Q: What is the target?

A: It is a sulfur relay protein of the TusE/DsrC/DsvC family from Thiofilum, or possibly one domain of it. The binder is a nanobody. All structures and binding effects here are predicted by computation, not measured in a laboratory.

Q: Take these starting sequences, each numbered sequentially along its chain.

Target: MPSILQTVKRDNEGYLLNPDDWSETLMEQLATEQALVLSAEQRSIVLFIREYYEANATVPEARKLLKYMREQWGEDKGTRKYLYQLFPHGYAQQACKMAGMRKPLKLMLDV

Nanobody: QVQLQESGGGLVQAGGSLRLSCAASGNTSFKYEQGWYRQAPGKEREFVAAIDGDDDTDYADSVKGRFTISRDNAKNTVYLQMNSLKPEDTAVYYCASESDFYWGQGTQVTVSS

Modelled complex:
Amino acid sequence: MPSILQTVKRDNEGYLLNPDDWSETLMEQLATEQALVLSAEQRSIVLFIREYYEANATVPEARKLLKYMREQWGEDKGTRKYLYQLFPHGYAQQACKMAGMRKPLKLMLDV
Amino acid sequence: QVQLQESGGGLVQAGGSLRLSCAASGNTSFKYEQGWYRQAPGKEREFVAAIDGDDDTDYADSVKGRFTISRDNAKNTVYLQMNSLKPEDTAVYYCASESDFYWGQGTQVTVSS
């Protein structure tokens, strides 16, 4: 499959410059770039962030994600510790990037 | 660009107190989630405390009742008041801004017995 990562605009850290370029195919390619094949739990997290963005036009705070994780998998999996086990390089660098988020330059930054 | 500057670390005896500061500069404000994390040698980085945009706070179980996170939006500064320090609190402490989009360089806290 041709990589669509070569056709989308990204900043120097690899975040999309236009979140509307995102697709599930792009999500998988971004994960592969980080040597990941997304597990069901990892995929659920990335899709939650994406759905939140599409509904609210903003990146969810990590605490919003942690609440979602608790609702899905219980209190012992609704923690920052568990989030970092799933995404060892972090909420922003992995999960938000794979969800097609732009890196904020200000609080709740748009371009 | 957000830039974070941590200060207030150092050597302290067990039972003592330290106040860590994390000042933000650049084109930002502390209206989103801010937090403190720590990493001891040979261990994974772990969560310490967070304060969200609604001023709700969260703490790791190991520090509840001893540590307090707060912020001063006029100074673009987040604080971690650390009381009743234990040798187990020895670590490099990192602040994080906008959840974990931005990280400071870390400040060393060493608690001697």
């Amino acid at each position: 499959m041709p990589s669509i990562l070569q056709t989308v605009k990204r900043d120097n850290e690899g975040y999309l410059l236009n979140p509307d370029d995102w697709s599930e195919t792009l999500m998988e390619q971004l994960a592969t770039e980080q040597a990941l094949v997304l597990s069901a739990e990892q995929r659920s997290i990335v899709l939650f962030i994406r759905e939140y963005y599409e509904a609210n036009a903003t990146v969810p705070e990590a605490r919003k994600l942690l609440k979602y994780m608790r609702e899905q998998w219980g209190e012992d999996k609704g923690t920052r510790k568990y989030l970092y086990q799933l995404f060892p390089h972090g909420y922003a660098q992995q999960a938000c990037k794979m969800a097609g988020m732009r890196k904020p330059l200000k609080l709740m930054l748009d371009v | 660009q957000v830039q974070l500057q941590e200060s207030g670390g150092g050597l302290v005896q067990a039972g003592g107190s330290l106040r860590l500061s994390c000042a933000a500069s650049g084109n930002t404000s502390f209206k989103y989630e801010q937090g403190w994390y720590r990493q001891a040698p040979g261990k994974e980085r772990e969560f310490v405390a967070a304060i969200d945009g609604d001023d709700d706070t969260d703490y790791a179980d190991s520090v509840k009742g001893r540590f307090t996170i707060s912020r001063d939006n006029a100074k673009n500064t987040v604080y971690l008041q650390m009381n009743s320090l234990k040798p187990e609190d020895t670590a490099v402490y990192y602040c994080a801004s906008e959840s974990d989009f931005y990280w400071g360089q870390g400040t060393q806290v060493t608690v001697s017995s």

Where is the site?

A: It spans helices and loops. The target offers charged residues (Glu61, Arg63, Arg80), two tyrosines (Tyr84, Tyr91), a patch around Tyr15, Val59 and Ala92, and the stretch from Lys103 to Asp110. Each mutant is compared with the template, the best design so far.

Q: The first mutant combines A50K and D100M. Binder Ala50 grazes target Arg80, while Asp100 in CDR3 hydrogen-bonds to Tyr84 and the backbone of Tyr91 and Ala92. What happens?

A: Predicted binding is reduced, and no reliable pose emerges. Methionine cannot replace aspartate's hydrogen bonds, and lysine may repel Arg80. Either could be responsible.

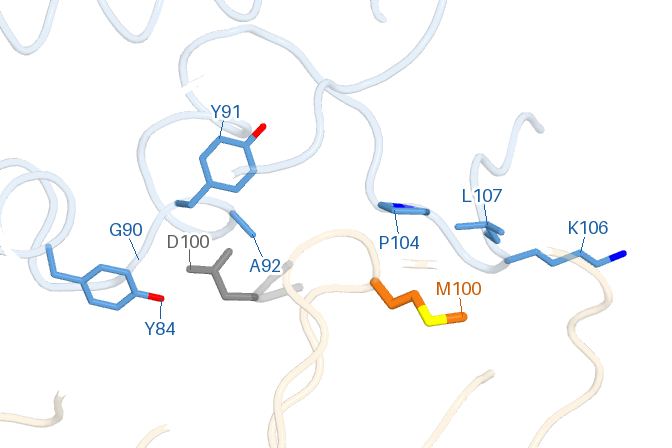
D100M near target Tyr84, Tyr91 and Ala92, with the old side chain gray, the new one orange and target residues blue. Only one of the repeated predictions is pictured each time, with dashes for its possible hydrogen bonds; a bond that most other predictions lack is treated as absent in the text.

Q: What about D52E with D58E? These CDR2 aspartates form salt bridges with target Arg63 and Arg80, respectively, and Asp52 also lies near the like-charged Glu61.

A: The calculation disfavors the pair and cannot place the binder with confidence. Both charges survive, so the extra length may misalign one or both carboxylates.

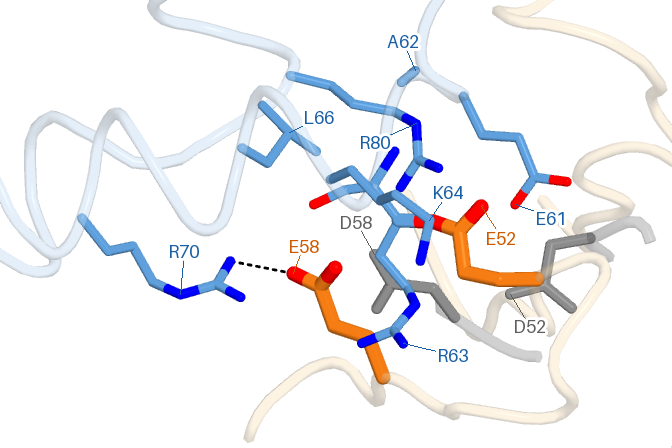
D52E and D58E with target Glu61, Arg63 and Arg80.

Q: Next come D100K and Y102F. Binder Asp100 has those same hydrogen bonds, and Tyr102 rests against target Lys103 and bonds to the Pro104 backbone.

A: This mutant is less likely to bind, by the model, and its pose is uncertain. Lysine cannot accept hydrogen bonds as aspartate does, and phenylalanine lacks the hydroxyl, but their effects cannot be separated.

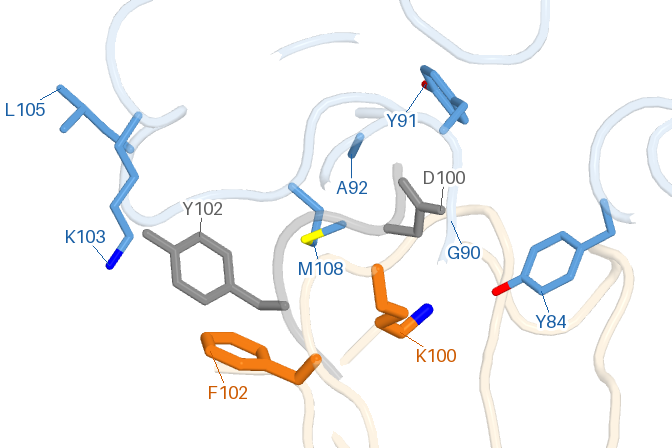
D100K and Y102F with target Tyr84, Tyr91, Ala92 and Lys103.

Q: And D52I alone, replacing the binder aspartate that pairs with target Arg63?

A: Predicted affinity decreases, with no dependable pose. A branched, wholly nonpolar side chain probably suits these charged surroundings poorly.

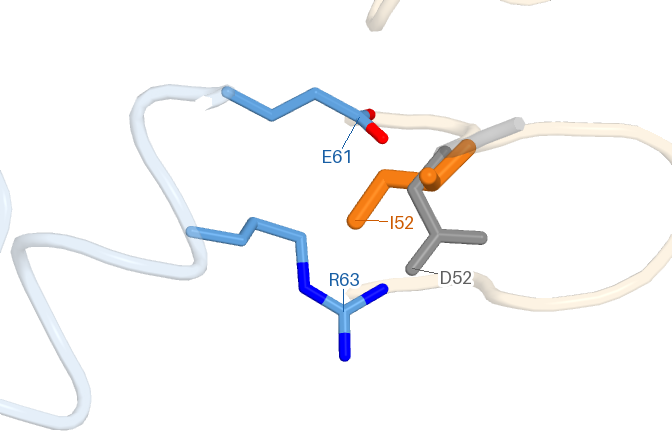
D52I beside target Glu61 and Arg63.

Q: N27W changes a CDR1 asparagine that has no steady contact with the target. How does it fare?

A: It is predicted to be harmful, leaving the binder's position unresolved. The contacts do not explain why.

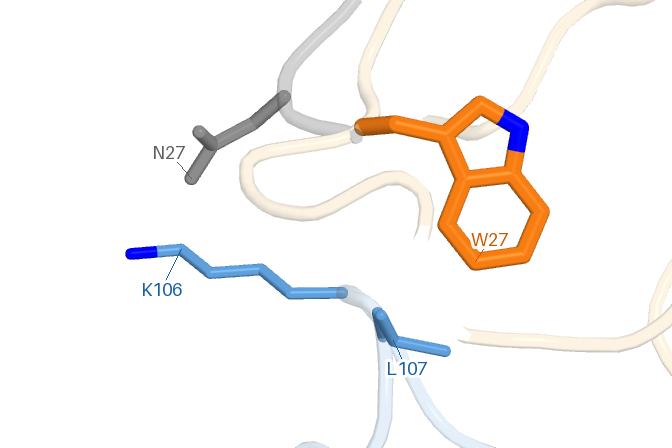
N27W with target Lys106 and Leu107.

Q: Consider T57D with F101L. Binder Thr57 has no lasting contact, while Phe101 nestles among target Tyr15, Val59, Ala92, Cys96, Lys103 and Pro104.

A: The pair is disfavored by the calculation and yields no trustworthy complex. Leucine may fill that largely hydrophobic pocket less well, although the added charge at 57 could also matter.

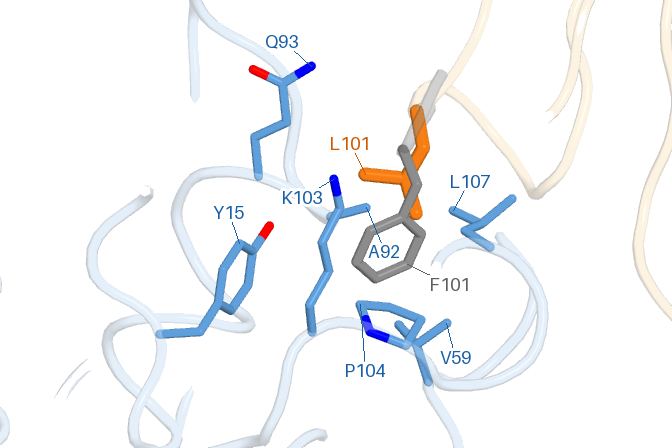
F101L among target Tyr15, Val59, Ala92 and Pro104.

Q: What does S99K do? Binder Ser99 lies against target Tyr91.

A: Predicted binding is reduced, and the model settles on no clear arrangement. A long, charged side chain may be hard to accommodate there.

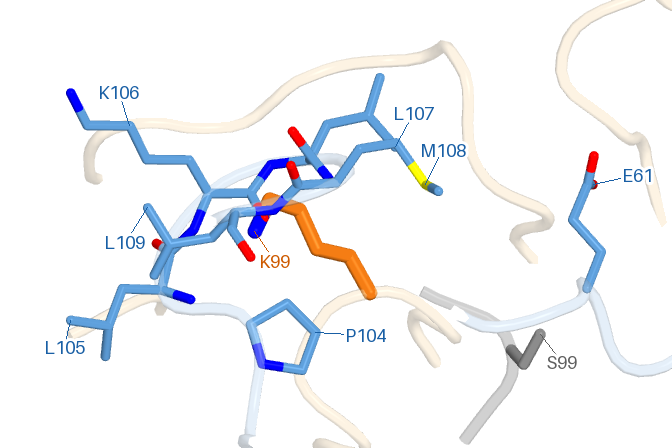
S99K with target Glu61 and the stretch from Pro104 to Leu109.

Q: And Y32G? Tyr32 in CDR1 hydrogen-bonds to the backbone of target Val59 and touches Glu61 and Met108.

A: By the model, binding becomes less likely, with no convincing pose. Glycine removes both ring and hydroxyl, presumably costing the loop an anchor.

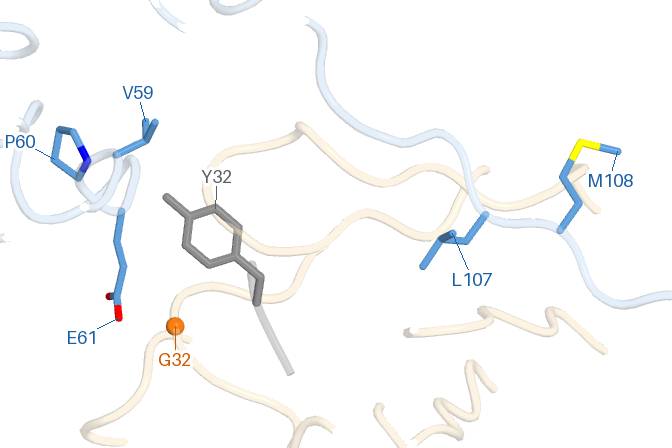
Y32G near target Val59, Glu61 and Met108.

Q: F101Y adds a hydroxyl to the binder ring in the pocket by target Tyr15, Val59 and Ala92. What is the effect?

A: Predicted affinity decreases, and the placement is unreliable. The pocket may lack room or a hydrogen-bond partner for the hydroxyl.

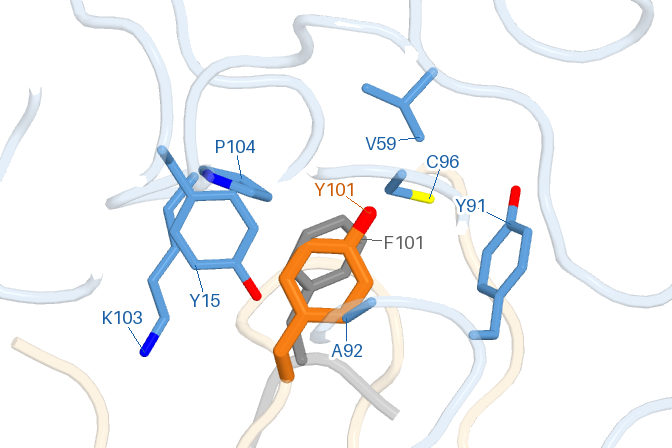
F101Y among target Tyr15, Val59, Ala92 and Cys96.

Q: What about E98N? Glu98 in CDR3 leans on target Leu107.

A: It is predicted to be helpful, and this mutant becomes the template. Asn98 keeps the Leu107 contact and adds a hydrogen bond to the backbone of Lys106. A neutral amide can donate to a backbone carbonyl, which a carboxylate cannot, and that may explain the gain.

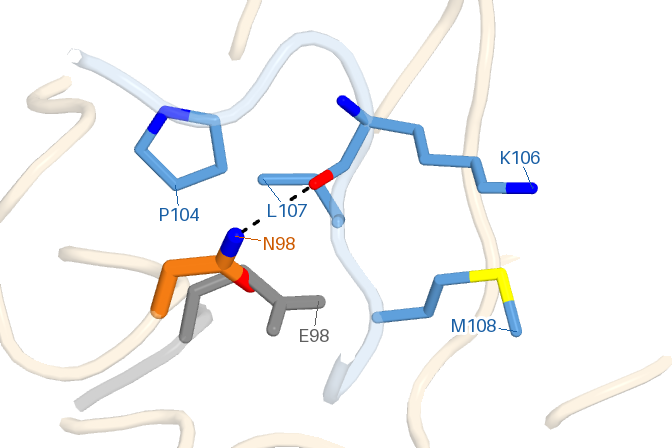
E98N beside target Lys106 and Leu107.

Q: Now take Y32S with Y102I. In this template, binder Tyr32 bonds to the target's Val59 backbone and touches Met108 and Leu109. Tyr102 bonds to the Pro104 backbone and contacts Lys103 and Leu107.

A: Predicted binding is greatly reduced, and no credible pose remains. Two aromatic contact surfaces vanish together, and serine is probably too short to stand in for tyrosine. Each substitution's share is unknown.

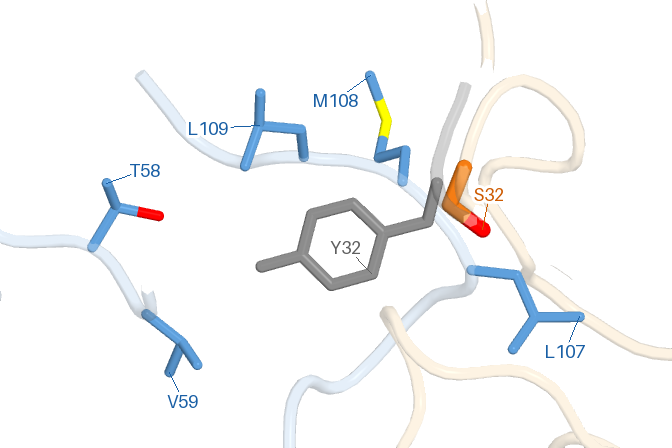
Y32S with target Val59, Met108 and Leu109.

Q: How about D52Y with D56E? Both binder aspartates form salt bridges with target Arg63.

A: The calculation favors this pair, which joins E98N in the template. Tyr52 lies against Glu61 and Arg63 and hydrogen-bonds to Arg80, while Glu56 retains the Arg63 salt bridge. Binder Glu33 gains hydrogen bonds with Glu61 and the Ala62 backbone, though Asp58 and Asp100 lose some contacts. Tyrosine may succeed by offering both a broad face and a polar tip, but neither substitution is tested alone.

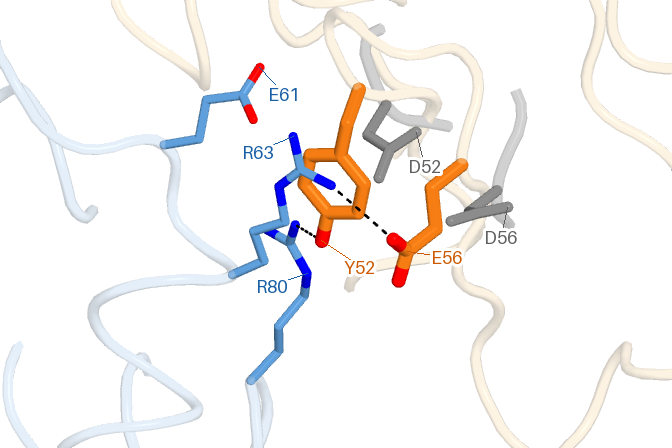
D52Y and D56E with target Glu61, Arg63 and Arg80.

Q: Then come T28I and S99G. Binder Thr28 has no consistent contact, and Ser99 sits against target Tyr91.

A: Predicted affinity increases, so both enter the template. Ile28 only brushes Lys106, and Gly99 scarcely reaches Tyr91. Elsewhere, binder Ser29 gains a hydrogen bond to Asp110, Glu33 gains one to Tyr91, and Tyr32 closes against Val59, while Asn27, Phe101 and Tyr102 each lose a contact. The benefit may be indirect, through the loops settling differently, and cannot be assigned to one substitution.

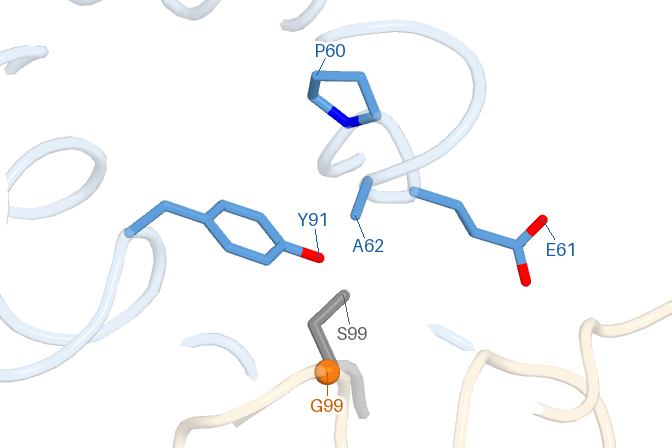
S99G near target Glu61 and Tyr91.

Q: What of Q34N with G53S? Binder Gln34 makes no steady contact, and the Gly53 backbone hydrogen-bonds to target Glu61.

A: Together they are predicted to be harmful. Asn34 stays clear of the target, and Ser53 keeps the backbone bond and adds another to Glu61. However, binder Ser29 loses its bond to Asp110, and Tyr32 loses contacts with Pro60 and Leu109. A disturbed CDR1 seems to outweigh the new bond.

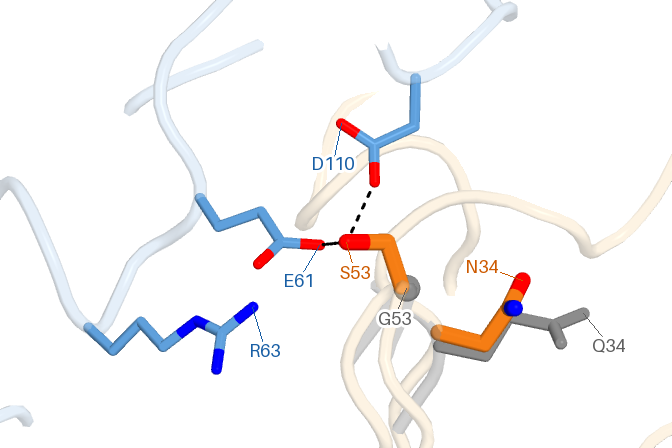
G53S and Q34N with target Glu61, Arg63 and Asp110.

Q: And G53K with D100P? Binder Gly53 has that bond to target Glu61, and Asp100 still bonds to Tyr84 and the backbone of Tyr91 and Ala92.

A: This mutant is far less likely to bind, by the model, and has no well-defined pose. Proline removes the carboxylate and constrains CDR3, while lysine may crowd a spot suited to glycine. Either or both could account for it.

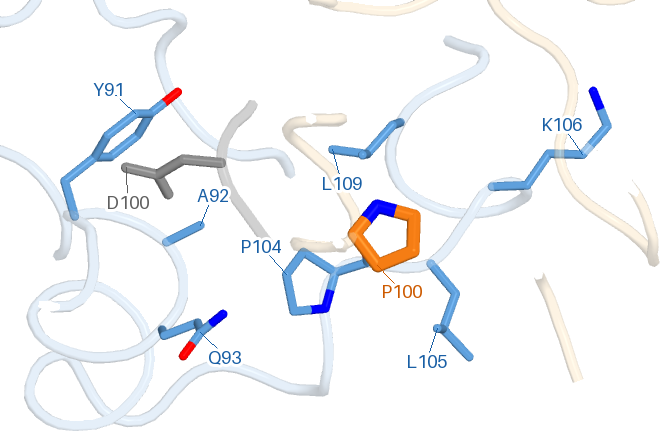
D100P with target Tyr91, Ala92 and Gln93.

Q: What happens with Y32M and Y52W? Binder Tyr32 bonds to the backbone of target Val59 and Pro60 and touches Glu61 and Leu109. Tyr52 contacts Glu61 and Arg63 and bonds to Arg80.

A: Predicted affinity decreases sharply, and the binder shifts. Met32 makes no steady contact, and Trp52 keeps only Arg63. Binder Phe101 and Tyr102 pick up contacts, but Ser29 loses its bond to Asp110 and Glu33 loses its hold on Glu61. Removing both hydroxyls plausibly loosens this side of the interface.

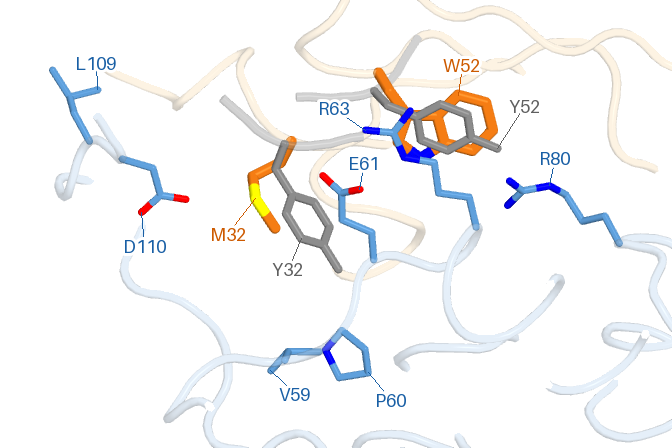
Y32M and Y52W with target Val59, Pro60, Glu61, Arg63 and Arg80.

Q: Which design is best overall?

A: The template carrying T28I, D52Y, D56E, E98N and S99G. Its predicted binding is greatly improved over the start, though confidence in the modelled interface is only moderate.

Final sequence: QVQLQESGGGLVQAGGSLRLSCAASGNISFKYEQGWYRQAPGKEREFVAAIYGDDETDYADSVKGRFTISRDNAKNTVYLQMNSLKPEDTAVYYCASNGDFYWGQGTQVTVSS

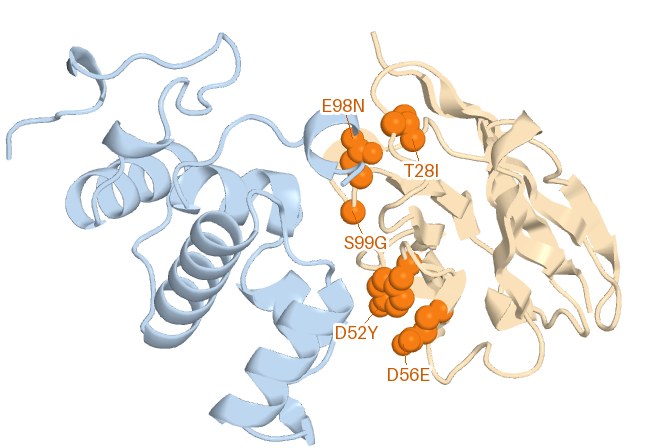
The final complex, with the target pale blue, the binder pale orange and side chains that differ from the start as orange spheres.

Q: What does this target want from a binder?

A: The predictions favor polar groups that reach its backbone: tyrosine at binder position 32 for Val59 and Pro60, aspartate at 100 for Tyr91 and Ala92, and asparagine at 98, which in the final model bonds to Pro104. They favor phenylalanine at 101 for the pocket by Tyr15 and Ala92.

The target's arginines are met by acidic binder residues, Glu33 for Arg80 and Asp54 and Glu56 for Arg63, with Tyr52 reaching both. Framework Tyr37 and Phe47 also contact Arg80. Glycine appears to suit binder positions 53 and 99.

Single substitutions argue against tryptophan at 27, glycine at 32, isoleucine at 52, lysine at 99 and tyrosine at 101. Replacing Asp100, Gly53 or Tyr102 is disfavored too, though only in paired mutants. An extra hydrogen bond appears worthwhile only if the CDR1 contacts survive it.